Substitutions in a nanobody designed against Rubellimicrobium thermophilum glycerol dehydrogenase/related enzyme

Target sequence: MEAHRSSRPASGADHQIAHLWEMDDLHHNGERVSHGACVAVGAMAALRMFDWLLARDLTALDPARRAAEAPTLAAKEAEIRARFGPGEIAERAIEETRAKHVEGAALQARLTRLRDIWPDLSARLRARLWPAERMANHLARAGAPVEAADIGVDPAYLHRTILKARFLRSRYTVLDLLDEVGLLDHAALAALPQTLQSKVGT

Starting nanobody, numbered sequentially along its chain: QVQLQESGGGLVQAGGSLRLSCAASGSTSYAVLLTWYRQAPGKQREWVATMADTGATNYASSVEGRFTLSRDNAKNTVYLQMNSLKPEDTAVYYCNLQGIIDEYWGQGTQVTVSS

Computed backbone of the complex, before any changes:
């Protein structure tokens, strides 16, 4: 059972990202990267995406246009098979994704509601989440990894991992929100190491 | 600040039916999904069925056609009607409510399907 305390930093997205690295049997400097290290770096990525998201004005969404452009379940299934390769892992990811997938009129309704509640929701997120900088300081004081490079994950690998991670579990996270509003690719750039973020986030 | 209470579990013969309830107390304004999961002894928790905030429903392939979600918004309650039950459906069933950052779990209700 997962904890539901409001102080959990990334609310499941960190574990989705970490799980992909664990499935890849990630090693760094000849050693398998621990679960805790993967989750720490996953949390940093997720919180940077939250920081970026909270700087957006989602009251400017066009729900009808976005719903018309968003992928169908069939298109998501094809993407899953392309990213994971055909096989049992892809088929599990498809079932997990089907559990949370919405499209068409249902997606338009969700995005209309999101647009309407965004001021209140964003205030709640700011009150509940740590800024990424606070988490970085916390991890550094604990001697934990902070950046993807600390566990041997380069920016391209981190980016690919973020794009795959939303397919792994039926748990709805910030990755699904970002995907539904059409901003996941942009937000994934915000999760890159601090030096790259400053070059990209002009 | 959300509490979930499952009810309706019990012992039933194969081929029988049960209706599980998940009643939510507290504010669910930011909820996106209400999901039923189940866990049999020695197995990983598995997804069963989901109702989105929009009312859209999705079912795991193992239960599709046999299980049906419905809701009563006035009571803040989602129901899982389970028909044509099989011994393989024996598990603790958990209600789960998800938002972007919040996740809440009920304590679970036992469903036992005997042959």
């Amino acid at each position: 059972m997962e904890a539901h305390r409001s102080s959990r930093p990334a609310s499941g997205a960190d574990h989705q990202i970490a799980h992909l690295w664990e499935m890849d049997d990630l090693h760094h400097n000849g050693e398998r990267v621990s679960h805790g290290a993967c989750v720490a770096v996953g949390a940093m990525a997720a919180l940077r995406m939250f920081d970026w998201l909270l700087a957006r004005d989602l009251t400017a969404l066009d729900p009808a246009r976005r719903a018309a452009e968003a992928p169908t379940l069939a298109a998501k299934e094809a993407e899953i098979r392309a990213r994971f390769g055909p096989g049992e892992i892809a088929e599990r990811a498809i079932e997990e994704t089907r559990a949370k997938h919405v499209e068409g009129a249902a997606l338009q309704a969700r995005l209309t509601r999101l647009r309407d509640i965004w001021p209140d929701l964003s205030a709640r997120l700011r009150a509940r989440l740590w800024p990424a900088e606070r988490m970085a300081n916390h991890l550094a004081r604990a001697g934990a990894p902070v950046e993807a490079a600390d566990i041997g994950v380069d920016p391209a690998y981190l980016h690919r991992t973020i794009l795959k991670a939303r397919f792994l579990r039926s748990r709805y996270t910030v990755l699904d929100l970002l995907d539904e509003v059409g901003l996941l690719d942009h937000a994934a750039l915000a999760a890159l190491p601090q030096t790259l973020q400053s070059k990209v986030g002009t | 600040q959300v509490q979930l209470q499952e009810s309706g579990g019990g012992l039933v013969q194969a081929g029988g039916s049960l209706r599980l309830s998940c009643a939510a107390s507290g504010s669910t304004s930011y909820a996106v999904l209400l999901t039923w999961y189940r866990q049999a002894p020695g197995k990983q928790r598995e997804w069963v069925a989901t109702m989105a905030d929009t009312g859209a429903t999705n079912y795991a392939s193992s239960v599709e056609g046999r299980f049906t979600l419905s809701r009563d918004n006035a009571k803040n309650t989602v129901y899982l009607q389970m028909n044509s039950l099989k011994p393989e459906d024996t598990a603790v069933y958990y209600c789960n409510l998800q938002g972007i950052i919040d996740e809440y779990w009920g304590q679970g209700t036992q469903v036992t399907v005997s042959s």

All structures, contacts and changes in binding described here came from a structure prediction model's assessment of each variant, and none was measured.

The first round combined A31->G in CDR1 with Q98->N in CDR3, and the pair was predicted to diminish binding. A31 had made a backbone hydrogen bond to the target's R113, which glycine only grazed, and the binder's S29 lost its own bond to that arginine. N98 still lay against target R171 and bonded to the backbone of Y172. A more flexible CDR1 may have been the cost, but neither substitution was tested alone. The starting design remained the template.

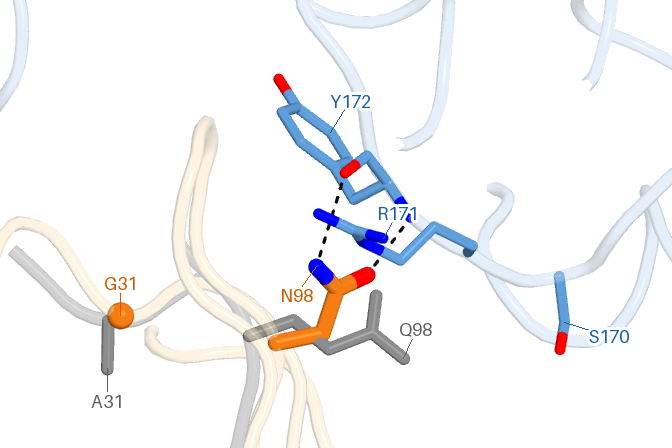
Q98->N and A31->G near target S170, R171 and Y172, with old side chains in gray, new ones in orange and target residues in blue. Dashes in these pictures mark polar contacts in a single prediction; the discussion ignores those that don't recur across predictions.

I101->E, in CDR3, was expected to hurt badly. Isoleucine had touched the target's S11, F50, L125, R128 and L129, with a backbone hydrogen bond to S11. Glutamate formed a salt bridge with R128 but otherwise reached only L125, and three backbone bonds from CDR1 disappeared too. The ion pair probably could not repay the cost of putting a charge among hydrophobic side chains.

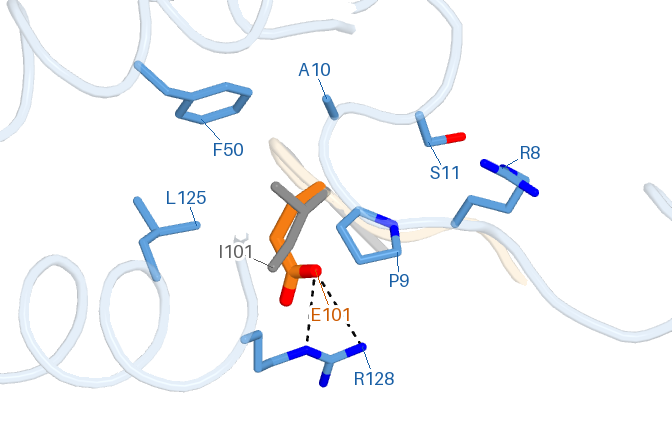
I101->E with target R8 to S11, F50, L125 and R128.

Q98->I scored far below the template. Glutamine had rested against the target's R171 and hydrogen-bonded to the backbone of Y172. With isoleucine, the model could not place the nanobody reliably, so there were no new contacts to interpret. A branched, nonpolar side chain may be a poor match for this polar stretch of target loop.

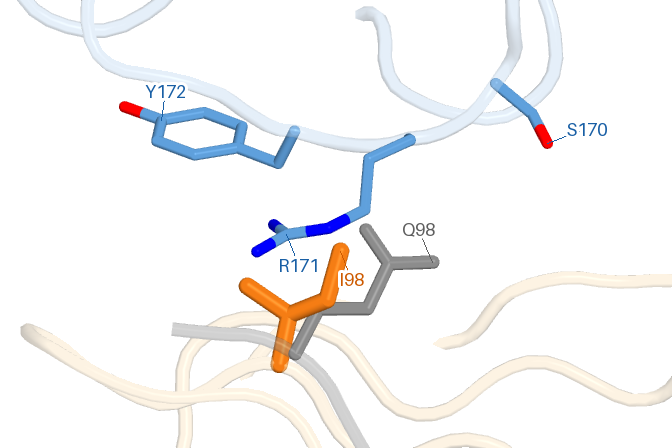
Q98->I, overlaid on the earlier design's pose, with target S170, R171 and Y172.

S29->K, in CDR1, was predicted to boost binding. Lysine preserved the serine's backbone hydrogen bond to target R113, and its long, positively charged side chain added a salt bridge to D120. That pairing seemed to outweigh a few losses, including the hydrogen bonds from binder A31 to target R113 and from binder N58 to target R98. This variant became the template.

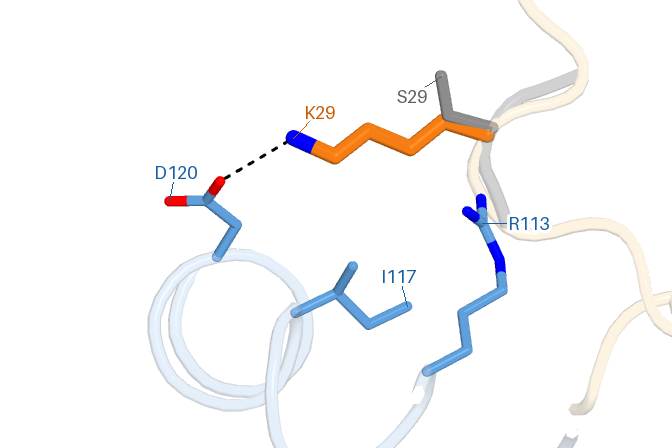
S29->K with target R113, I117 and D120.

With D53->S in CDR2, the nanobody was predicted to bind much worse. Aspartate had formed a salt bridge with the target's R110, whereas serine made no lasting contact. The binder's V32 also lost its backbone bond to R110, and T54 came away from target A106. The negative charge probably helped hold both loops against this arginine-bearing helix.

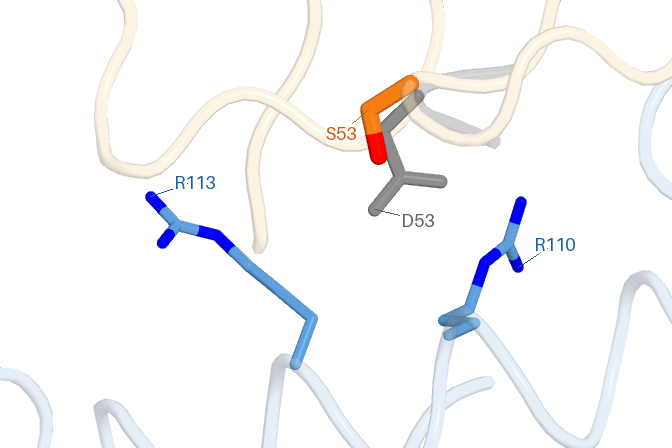
D53->S with target R110 and R113.

The next round paired A52->W in CDR2 with I101->L in CDR3, and together they were expected to help. Alanine had only brushed the target's V102 and R110, while the broad indole ring lay against both and also reached K100 and Y172. L101 retained the isoleucine's contacts with target L125, R128 and L129, gave up F50, and made a backbone hydrogen bond to S11. Filling the space at position 52 was a tempting explanation, but the two contributions could not be separated. Both substitutions entered the template.

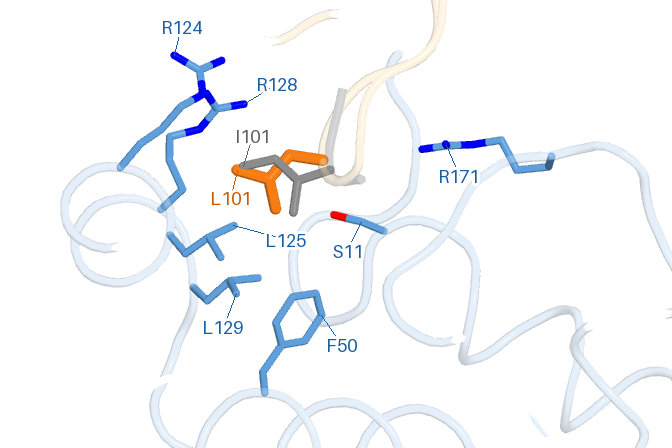
I101->L with target S11, F50, R124, L125, R128, L129 and R171.

N58->I, in CDR2, was predicted to be harmful. In this template, asparagine hydrogen-bonded to the backbone of the target's R98 and H101. Isoleucine, with no polar atoms in its side chain, merely leaned against R98. The exposed target backbone here appeared to need a hydrogen-bonding partner more than a hydrophobic cover.

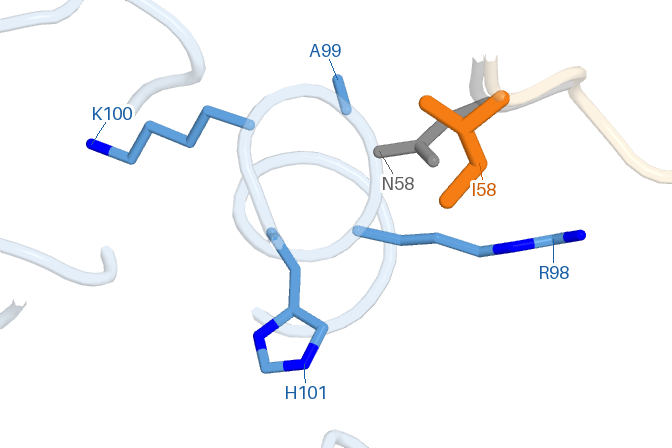
N58->I with target R98, A99, K100 and H101.

L33->E in CDR1, together with Y104->W in CDR3, was predicted to diminish binding sharply. Leucine had sat against the target's Y172. Glutamate left that ring for K100 without forming a salt bridge, and the binder's V32 lost contact with target R110. Neither tyrosine nor tryptophan at 104 engaged the target consistently. The visible damage thus centered on position 33, although the tryptophan could have shared the blame.

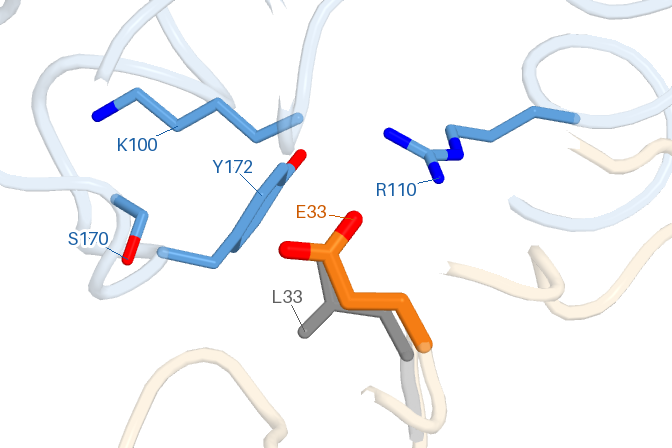
L33->E with target K100, R110, S170 and Y172.

Y104->S scored below the template. Neither side chain had a persistent target contact, so there was no direct explanation. The neighboring binder residue L101 did lose its backbone bond to target S11 and its contact with R128, while a few contacts appeared elsewhere. Position 104 may have acted indirectly, through the shape of CDR3.

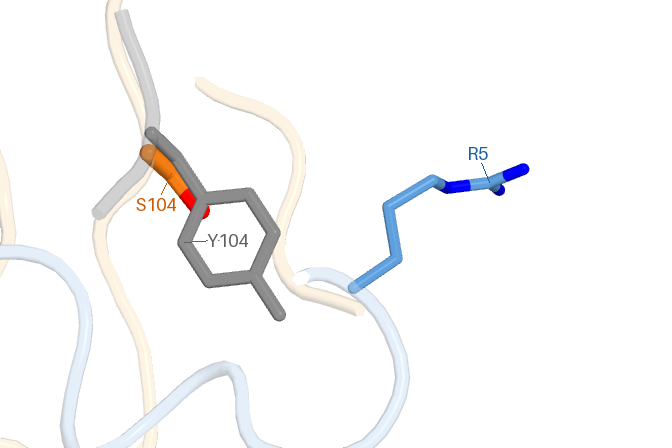
Y104->S with target R5.

T54->N, in CDR2, was expected to hurt. Threonine had lain against the target's A109 and R110. Asparagine kept A109 and gained a hydrogen bond to the backbone of A106, yet the binder lost the bonds from N58 to target H101 and from L101 to target S11. A compact, branched side chain may have fitted this helix surface better than an amide, even one with a bonding partner.

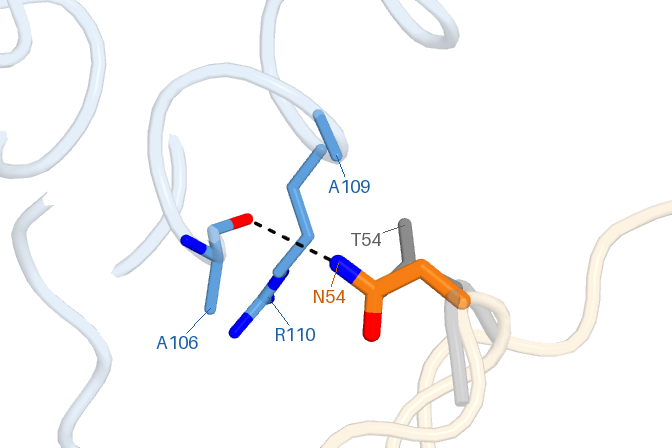
T54->N with target A106, A109 and R110.

The L101->Y variant was predicted to bind worse. Leucine had nestled among the target's L125, R128 and L129. Tyrosine retained the last two but lost L125 and reached toward R8 and P9, while its backbone hydrogen bond switched from S11 to R171. The ring seemed to sit awkwardly in the space leucine had filled, and its new contacts did not compensate.

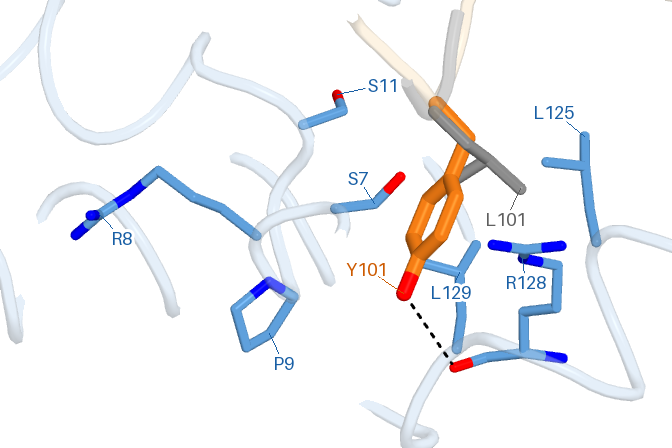
L101->Y with target S7, R8, P9, S11, L125, R128 and L129.

I100->A, in CDR3, was predicted to be very harmful. Isoleucine had fitted against a hydrophobic cluster formed by the target's F50, V174 and L177. Alanine lost F50 and only skimmed Y172, T173, V174 and L177. A single methyl group probably left the site underfilled, removing one of the loop's main anchors.

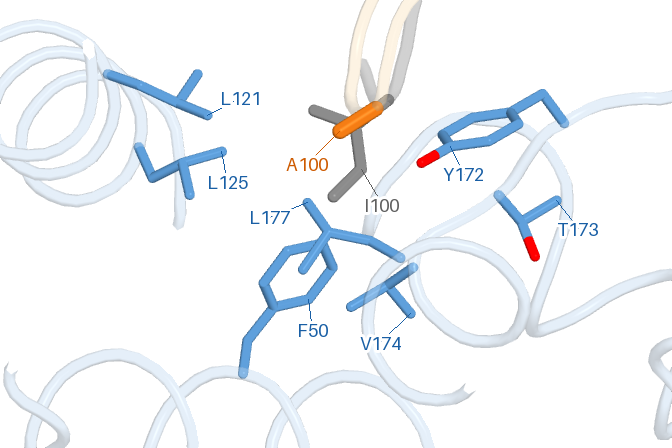
I100->A with target F50, L121, L125, Y172, T173, V174 and L177.

Y104->L was predicted to diminish binding. Like tyrosine, leucine found no regular partner on the target, and the binder's L101 again lost its backbone bond to target S11. The contacts explained little, but with serine and leucine both falling short, hydrophobicity alone did not seem enough to replace the ring.

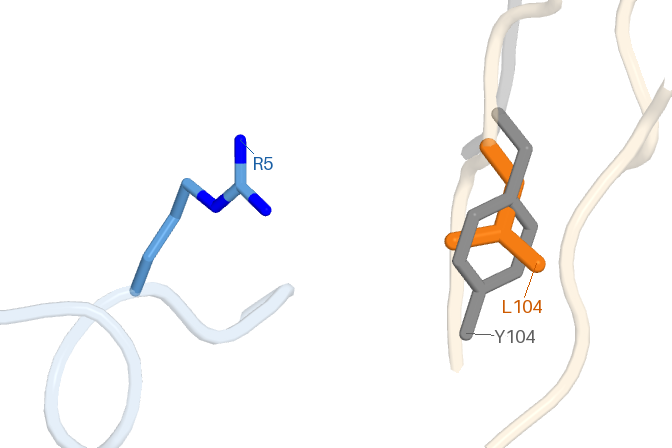
Y104->L with target R5.

Y30->R, in CDR1, scored far below the template. Tyrosine had spread across the target's D120, L121 and R124. The arginine variant yielded no trustworthy docked arrangement, so any reason was conjecture. Although D120 offered a possible partner, arginine would have removed the ring from L121 and brought a positive charge close to R124.

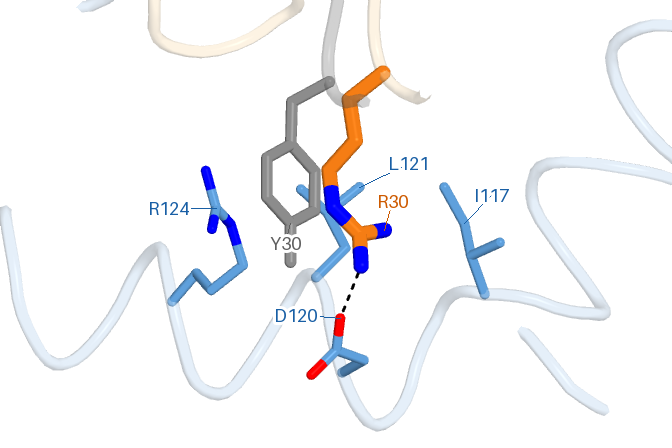
Y30->R with target I117, D120, L121 and R124.

L101->F was expected to hurt considerably. Phenylalanine kept the leucine's backbone bond to target S11 and its contacts with R128 and L129, but lost L125. Both aromatic replacements had now given up that contact, suggesting that the site preferred an aliphatic shape to a flat ring. The contacts did not show why the penalty was larger for phenylalanine than for tyrosine.

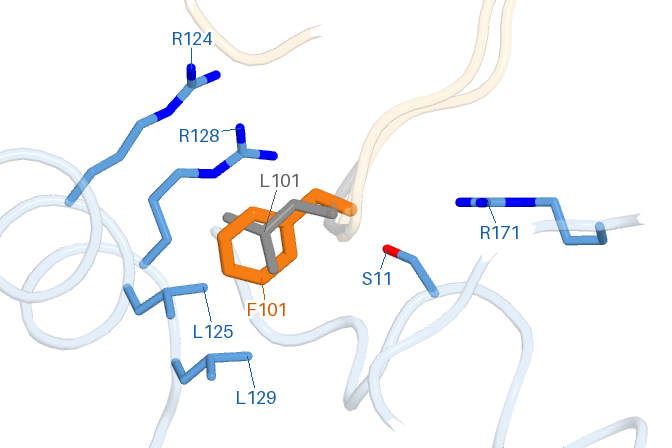
L101->F with target S11, R124, L125, R128, L129 and R171.

T54->V was predicted to be helpful. Valine has nearly the shape of threonine, with a methyl in place of the hydroxyl, and it stayed against the target's A109 while letting go of R110. Nearby, binder W52 gained a hydrogen bond to the backbone of target H101 and binder T50 settled against A99. The backbone bond to target S11 passed from binder L101 to I100. Given the asparagine result, a small nonpolar group seemed the best match for A109, perhaps letting CDR2 seat more closely. V54 was carried into the template.

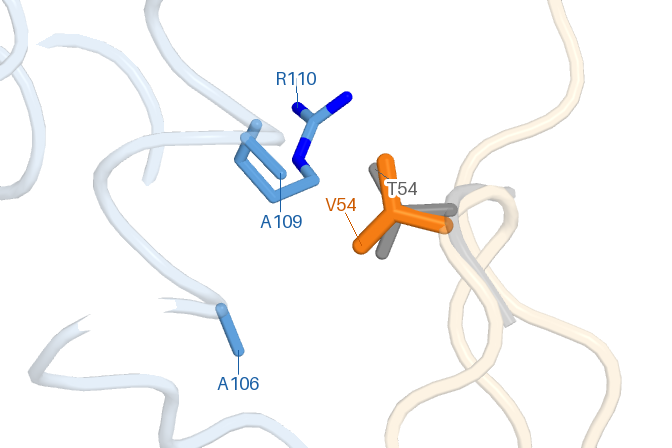
T54->V with target A106, A109 and R110.

D53->E combined with Y104->F was predicted to be harmless, scoring about level with the template. Aspartate had formed salt bridges with both R110 and R113 of the target, whereas the longer glutamate held only R113, and binder W52 lost its hold on target H101. F104 made just a glancing contact with target R5. Keeping an acid at one position and a ring at the other may have been sufficient, though opposing effects could have canceled. The template was left unchanged.

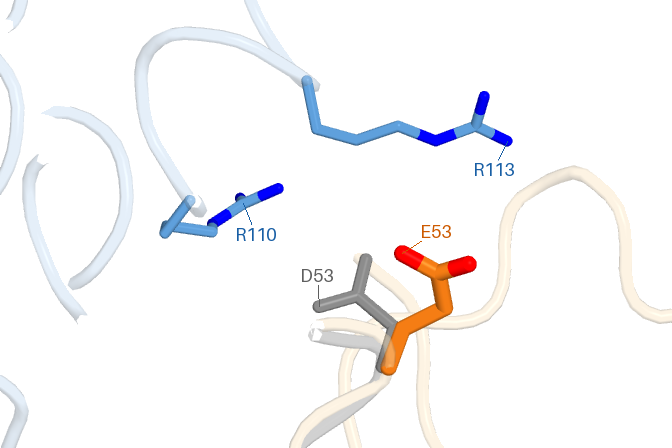
D53->E with target R110 and R113.

T50->L, in CDR2, was predicted to bind much worse than the template. Threonine had both touched the target's A99 and hydrogen-bonded to its backbone. Leucine kept only the nonpolar contact, while binder W52 came away from target H101 and framework W47 from target E95. Losing the hydroxyl and adding bulk probably unsettled this closely fitted region, despite a new bond from binder N58 to A99.

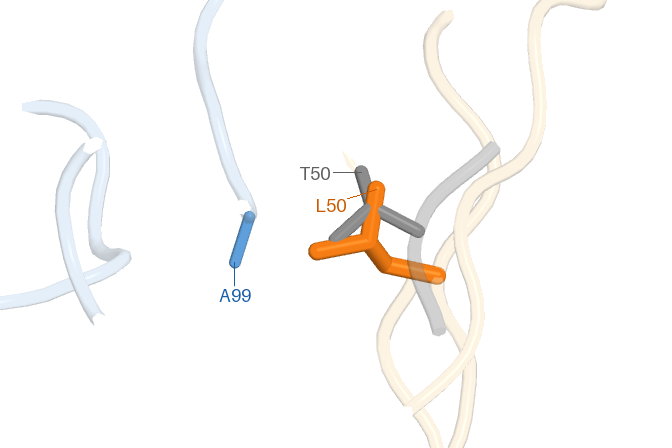
T50->L with target A99.

The best design overall carried S29->K, A52->W, T54->V and I101->L. It was predicted to bind far better than the starting nanobody, with a confidently modeled interface.

Final sequence: QVQLQESGGGLVQAGGSLRLSCAASGSTKYAVLLTWYRQAPGKQREWVATMWDVGATNYASSVEGRFTLSRDNAKNTVYLQMNSLKPEDTAVYYCNLQGILDEYWGQGTQVTVSS

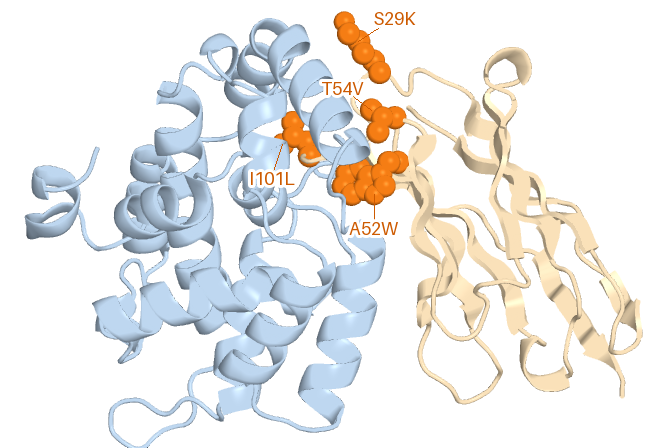
The whole final complex, with the target in pale blue, the binder in pale orange and side chains that differ from the start as orange spheres.

Taken together, the predictions favored aliphatic anchors in CDR3: isoleucine at binder position 100 against the target's F50, V174 and L177, and leucine or isoleucine at 101 against L125 and L129. Alanine at 100 and acidic or aromatic residues at 101 were disfavored. Elsewhere, the preferred nonpolar fits were binder Y30 over target L121 and R124, and binder V54 against target A109. W52 and L33, both touching target Y172, also belonged to the best design, although neither position was varied alone.

Around these contacts, the predictions favored matched charges, with lysine at binder position 29 for the target's D120 and an acid at 53 for R110 and R113. The binder's D102 and E103, never varied, paired with target R124 and R128 and with R171, respectively. Polar side chains were preferred at binder T50, N58 and Q98, all of which bonded to target backbone, and an aromatic ring appeared worth keeping at 104 despite little direct contact. The substitutions to avoid were those that put a charge on a hydrophobic patch, removed the acid facing the target's arginines, or replaced a partner for target backbone with a nonpolar side chain.